# Fitting a minibinder to a helix and a strand edge

A protein surface where a helix lies beside a strand poses two chemical problems. Nonpolar side chains need cover from water, while exposed backbone groups need hydrogen-bond partners. Here that surface belongs to a periplasmic immunogenic protein from Eubacteriales, and the binder is a 64-residue miniprotein.

Target sequence: MQYMNMNTIREKGQLSMNGVGTVRVKADLALLTVGVTTSNPDVQVAQVENSNTVNAIIISLTDYGIPKENINAYDVSINKKYDNISNELIAYEITTTLRIEITNIKNLGDIYSLAIENGANSNINISFTVSDTAPHYKDALLAATQDALDKGALIAKNLGIKLRPLPESIFENSTSIYSVSKRDVGYASSPYLSSGDLIVTAQVTVVFNTYI

Starting binder: QLSLNKNFSEVSDDPEEREKQIEQAAALAEFFGLFDEESQAAWEKRFPNDEFIRGLLELLREGE

Structure prediction before any mutation:
């Protein structure tokens, strides 16, 4: 029997496995978006009213204890309002959007109340998110790698082939996809990510060298 | 960027979209302290003309 040199050993094949890892994460950040819309036939009057109302909201939130760096005003827009019948210009509408980052999510109701009481009147939106995704993505990535390894071993056993212990390659797919579990979550046992649960997902491709 | 966007200023007549709104409203109930009729009545009294709150409470009652 002739011994083969390791440099001349030809691999019998490859097995490519996709792995998916998921980590459920409790949201630690809420994003409250509110708008201030003011209207006047004189655009400068509408702008002054808008600025005063925006400032009043910001002051009330900072007095409540929200750091000023967590409050961002942006997306100032000006729209013209026309009479539906005459089609004449009757007013200018100024809209400023505020985005408020809320680290203590239990205070969301109080913060909402303060914004509305001080003149927020449009563009209400509430989002839940995670302030730092990197550690959760690392956990998802390790789970995805293990999933591919487990599936590779299972398929190799079923086919009666062997895997070299070290994969030839591992590809991290370029997307760091974060997904919110929707209708597929069991509603009775886990009502649609109540309390702001999120799903962090990672995908990998592992290529194994196979032999008999 | 994963987010649950909640806007209840218009409650939908589409049954599928309305079911989503009911689920979203239930998720917000904890953070607004909307655990019982007393708390819901207090919010209605404080903000009687707020369309977001009105829509939120309508959805919570439907989902009960």

All structures and outcomes come from calculation, not laboratory measurement. Each trial makes swaps in the incumbent, the best design so far. Residues belong to the binder unless identified as the target's.

## Trial 1: E19R + S39A + E51K + L56F

These helical positions have no steady hold on the target. What happens when they change?

Prediction: The variant ranks far lower, with no reliable placement on the target. Contacts do not explain this; the binder's own fold may suffer.

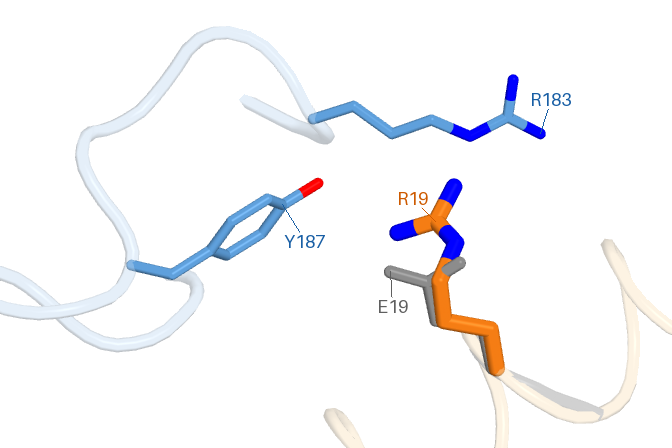
E19R near target R183 and Y187, with old side chains gray, new ones orange and target residues blue. Each close-up shows one of several predicted models, with close polar atoms joined by dashes; the discussion ignores those that don't recur across predictions.

## Trial 2: L4F + N7L + F52M

L4 grazes target I126, S127 and F128, N7 brushes target I124, and F52 rests against target Y112, I124 and I126. How do the replacements fare?

Prediction: The calculation disfavors them. F4 reaches target I126 and L193, but L7 finds no partner and M52 keeps only target Y112. Losing the ring's broad coverage may contribute.

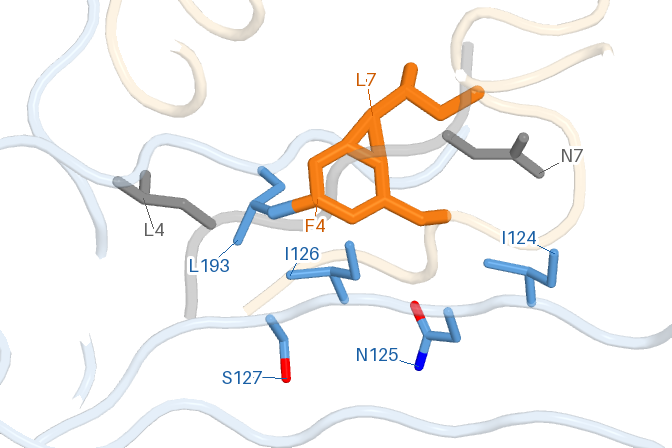
L4F and N7L with target I124, N125, I126, S127 and L193.

## Trial 3: Q1M + L2S + F31Y + R46K

Q1 skims target Y178, and L2 lies along target Y178 to V180. F31 meets target I105, L108 and F128, while R46 forms a salt bridge with target E117. Which way does the ranking move?

Prediction: The variant ranks higher and becomes the incumbent. M1 and S2 make no steady contact. Y31 preserves the ring's contacts and backbone hydrogen bond to target G109. K46 keeps the salt bridge and adds packing, and A27 now meets target S195. No single swap can take the credit.

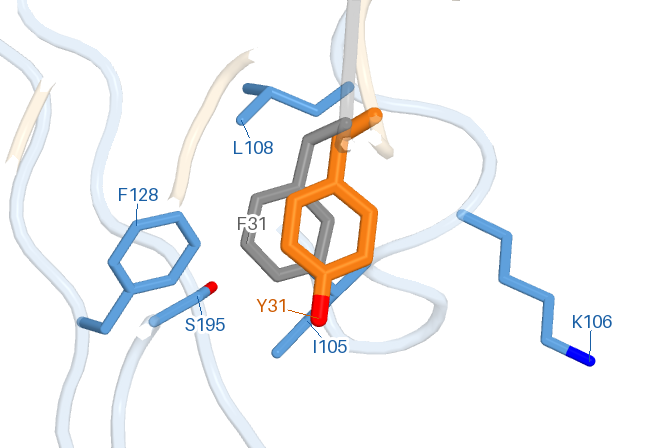
F31Y with target I105, K106, L108, F128 and S195.

## Trial 4: K6F + E10P + G63A

K6 in the strand, E10 in a loop and G63 in the last helix all lack lasting target contacts. What do these swaps bring?

Prediction: Predicted affinity rises, and all three carry forward. F6 lies against target I126 and F128 and hydrogen-bonds to I126, backbone to backbone, although L28 loses that residue. The ring plausibly shelters the strand pairing. P10 and A63 stay off the interface but might stiffen the binder.

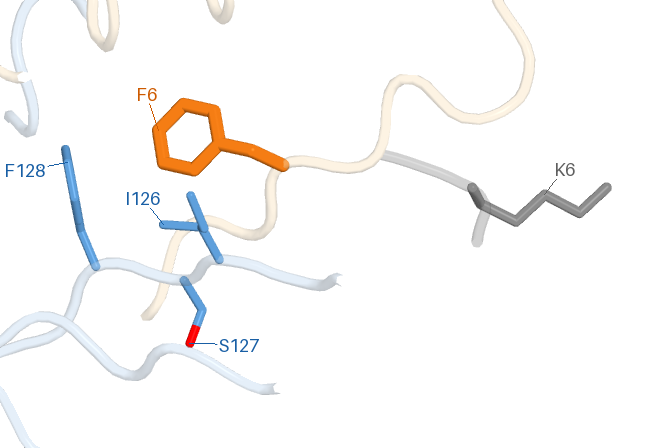
K6F with target I126, S127 and F128.

## Trial 5: L4F + N5H + L28K

L4 pairs its backbone with target F128, N5 lightly touches target N125 to S127, and L28 contacts target F128 from the first helix. What follows from changing them?

Prediction: This is a far poorer predicted binder, and its position is uncertain. Lysine may bring an unpaired charge into a nonpolar patch, though the other swaps could also matter.

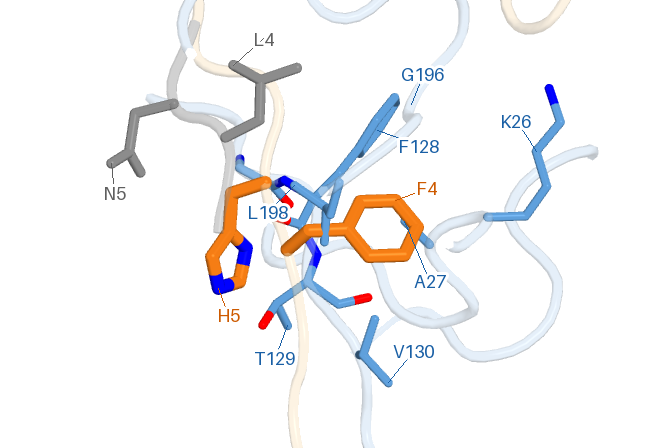
L4F and N5H with target S127, F128, T129, G196 and L198.

## Trial 6: S3I + E23F + Y31H + F52M

S3 skims target F128, T129 and L198, and E23 has no steady partner. Y31 covers target I105, K106, L108 and F128; F52 covers target Y112, I124 and I126. How does this set compare?

Prediction: It is far inferior by the score. Yet I3 gains target S127, F23 gains target S181 and K182, H31 loses only target K106, and M52 keeps its partners. Contacts explain little here, though histidine's smaller, more polar ring may suit the pocket less.

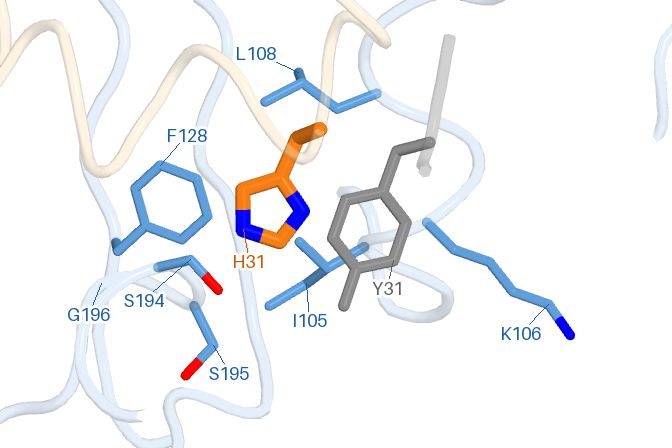
Y31H with target I105, K106, L108 and F128.

## Trial 7: K20W + Y31T + D50S

K20 has no steady contact, Y31 occupies the pocket by target I105 and F128, and loop residue D50 hydrogen-bonds to target Y112. What is the effect?

Prediction: The calculation strongly disfavors the variant and cannot place it dependably. Threonine probably underfills the pocket, and serine may bond less well to the target tyrosine.

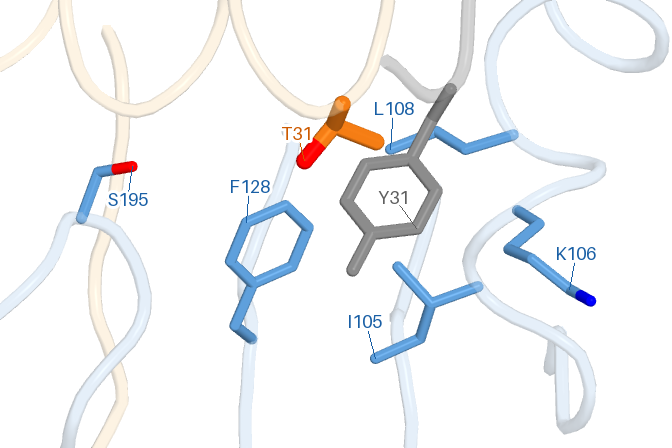
Y31T with target I105, K106, L108 and F128.

## Trial 8: F6A + Y31D

F6 and Y31 both touch target F128, with F6 also covering target I126 and Y31 reaching target I105 and L108. What does replacing both rings do?

Prediction: Predicted affinity falls sharply. A6 keeps its backbone bond but loses its packing. D31 bonds to target S195 but gives up target I105, K106 and G109. Backbone bonds from S2 to target T129 and L4 to target F128 also vanish, suggesting that the rings help hold the strand in place.

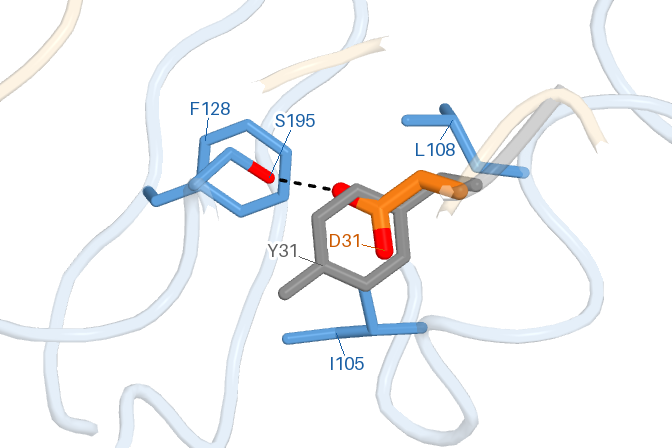
Y31D with target I105, L108, F128 and S195.

## Trial 9: E23S + L28I

In the first helix, E23 makes no steady contact and L28 leans on target F128. Do these swaps matter?

Prediction: The design ranks lower. S23 remains unpartnered and I28 still meets target F128, so contacts give no explanation. Both new residues favor helices less, which may be the cost.

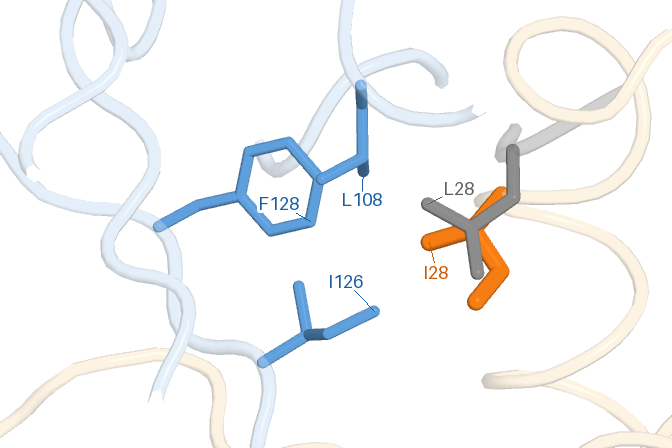
L28I with target L108, I126 and F128.

## Trial 10: K20E + A27I

K20 lacks a steady partner, and A27 just reaches target S194 to G196. How do a charge reversal and a larger side chain fare?

Prediction: The pair is favored by the calculation and gives the new incumbent. I27 settles against target G196, E20 brushes target S181, and L4 gains packing with target F128. Isoleucine may fill space beside the glycine. Glutamate may suit nearby target R183, which lay close to K20 in the starting design.

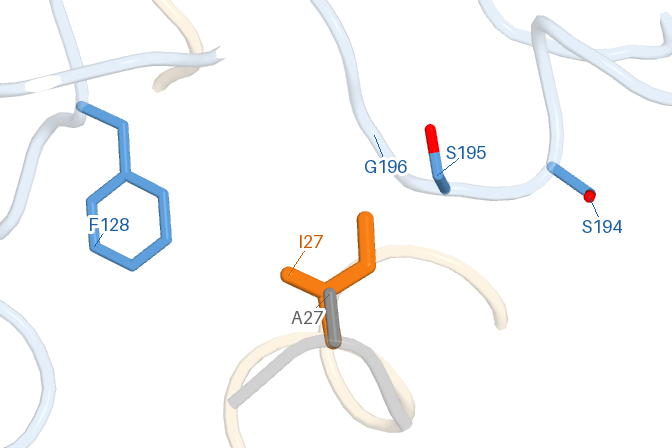
A27I with target F128, S194, S195 and G196.

## Trial 11: S3T + F6Y + I27E + F52L

S3 grazes the target strand, F6 covers target I126 and F128, I27 meets target G196, and F52 spans target Y112, I124 and I126. Where does this variant land?

Prediction: It ranks much lower. T3 touches only lightly, Y6 loses packing with target I126, and L52 loses target I124. E27 hydrogen-bonds to target S195 and G196, and K46 to target S113. These bonds apparently fail to repay lost nonpolar contact and the cost of taking glutamate out of water.

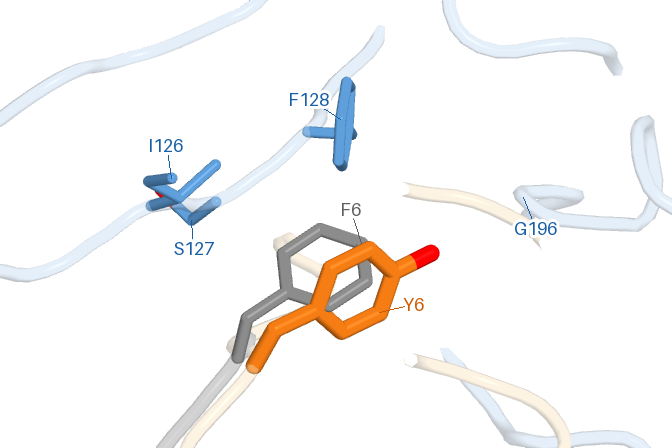
F6Y with target I126, S127, F128 and G196.

## Trial 12: Y31I + I53W

Y31 sits against target I105, L108 and F128, while I53 in the last helix touches target Y112. What if the first loses a ring and the second gains one?

Prediction: The result is far inferior by the score, with no trustworthy arrangement of the complex. Isoleucine may fit the pocket poorly, or tryptophan may crowd target Y112.

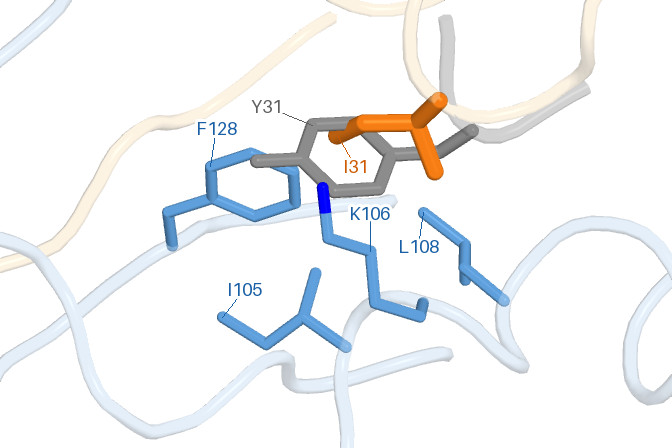
Y31I with target I105, K106, L108 and F128.

## Trial 13: L4I + Y31L + F47I + D50E

L4 meets target F128 and G196, and Y31 holds its pocket. F47 covers target S113, I116 and E117, and D50 bonds to target Y112. What comes of keeping polarity broadly similar while changing shape?

Prediction: The variant is strongly disfavored, and its binding position is unresolved. Shape probably matters alongside polarity, but the four effects cannot be separated.

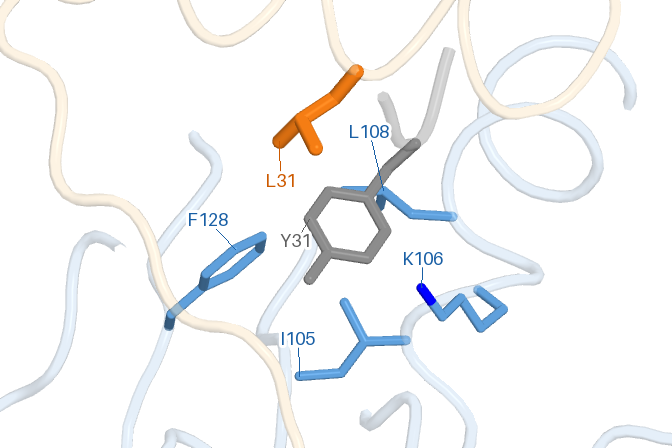
Y31L with target I105, K106, L108 and F128.

## Trial 14: M1Q + S3I + E19A + L28V

M1 and E19 have no steady contacts, S3 skims the target strand, and L28 touches target I126 and F128. How does the calculation respond?

Prediction: This design ranks far below the incumbent and has no convincing placement. Valine is shorter than leucine and less suited to helices, which may contribute.

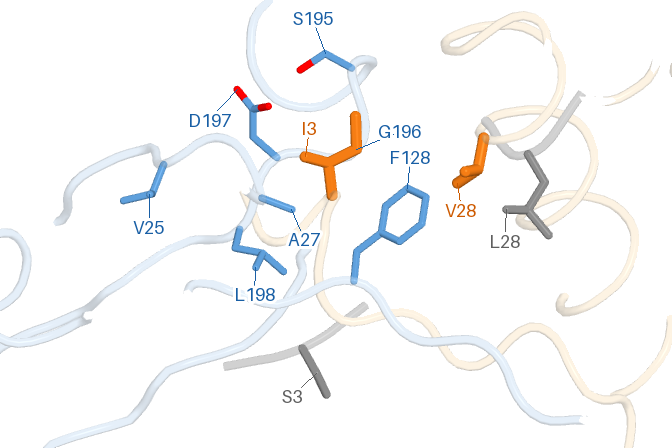
L28V and S3I with target F128, S195, G196 and L198.

## Trial 15: E30K + F32D

E30 has no lasting partner, while F32 nestles among target L108, G109, Y112 and I126. What do these charge changes do?

Prediction: Predicted affinity drops steeply, and no dependable complex emerges. Putting aspartate into a nonpolar hollow is the likeliest cause.

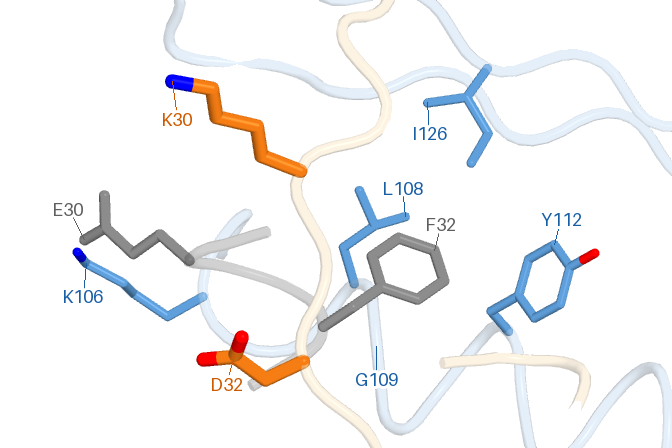
F32D and E30K with target K106, L108, G109, Y112 and I126.

## What this target wants

The best design comes from trial 10 and also carries the swaps of trials 3 and 4. It ranks far above the start, with a confidently predicted interface.

Final binder: MSSLNFNFSPVSDDPEEREEQIEQAAILAEYFGLFDEESQAAWEKKFPNDEFIRGLLELLREAE

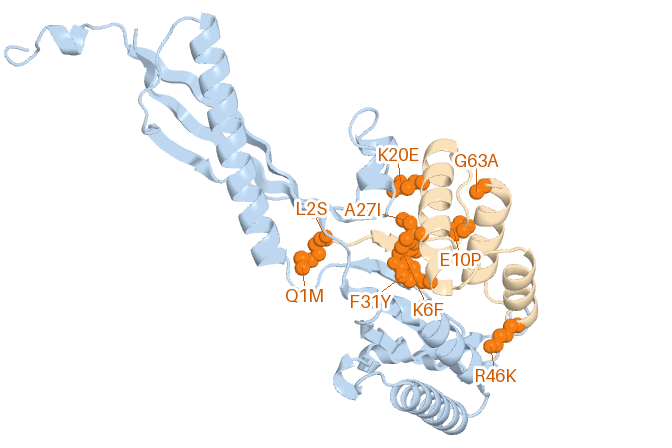
The final complex, with the target pale blue, the binder pale orange and side chains changed from the start as orange spheres.

The predictions favor a binder strand whose backbone at positions 2, 4 and 6 bonds to target T129, F128 and I126, with nonpolar L4 and F6 providing cover. They favor aromatic rings at 31 and 32 between the target's helix and strand, leucine at 28, and isoleucine at 27 beside target G196.

Along the target helix, the preferred design surrounds target Y112 with W43, F52 and I53 and sets F47 against target I116. Polar groups have specific partners: D50 bonds to target Y112, and a positive side chain at 46 pairs with target E117.

The calculations argue against shrinking the rings at 6, 31, 32 and 52, placing charges at 27, 28, 31 or 32, or exchanging L28 for isoleucine or valine. Because swaps always came in groups, these preferences remain inferences.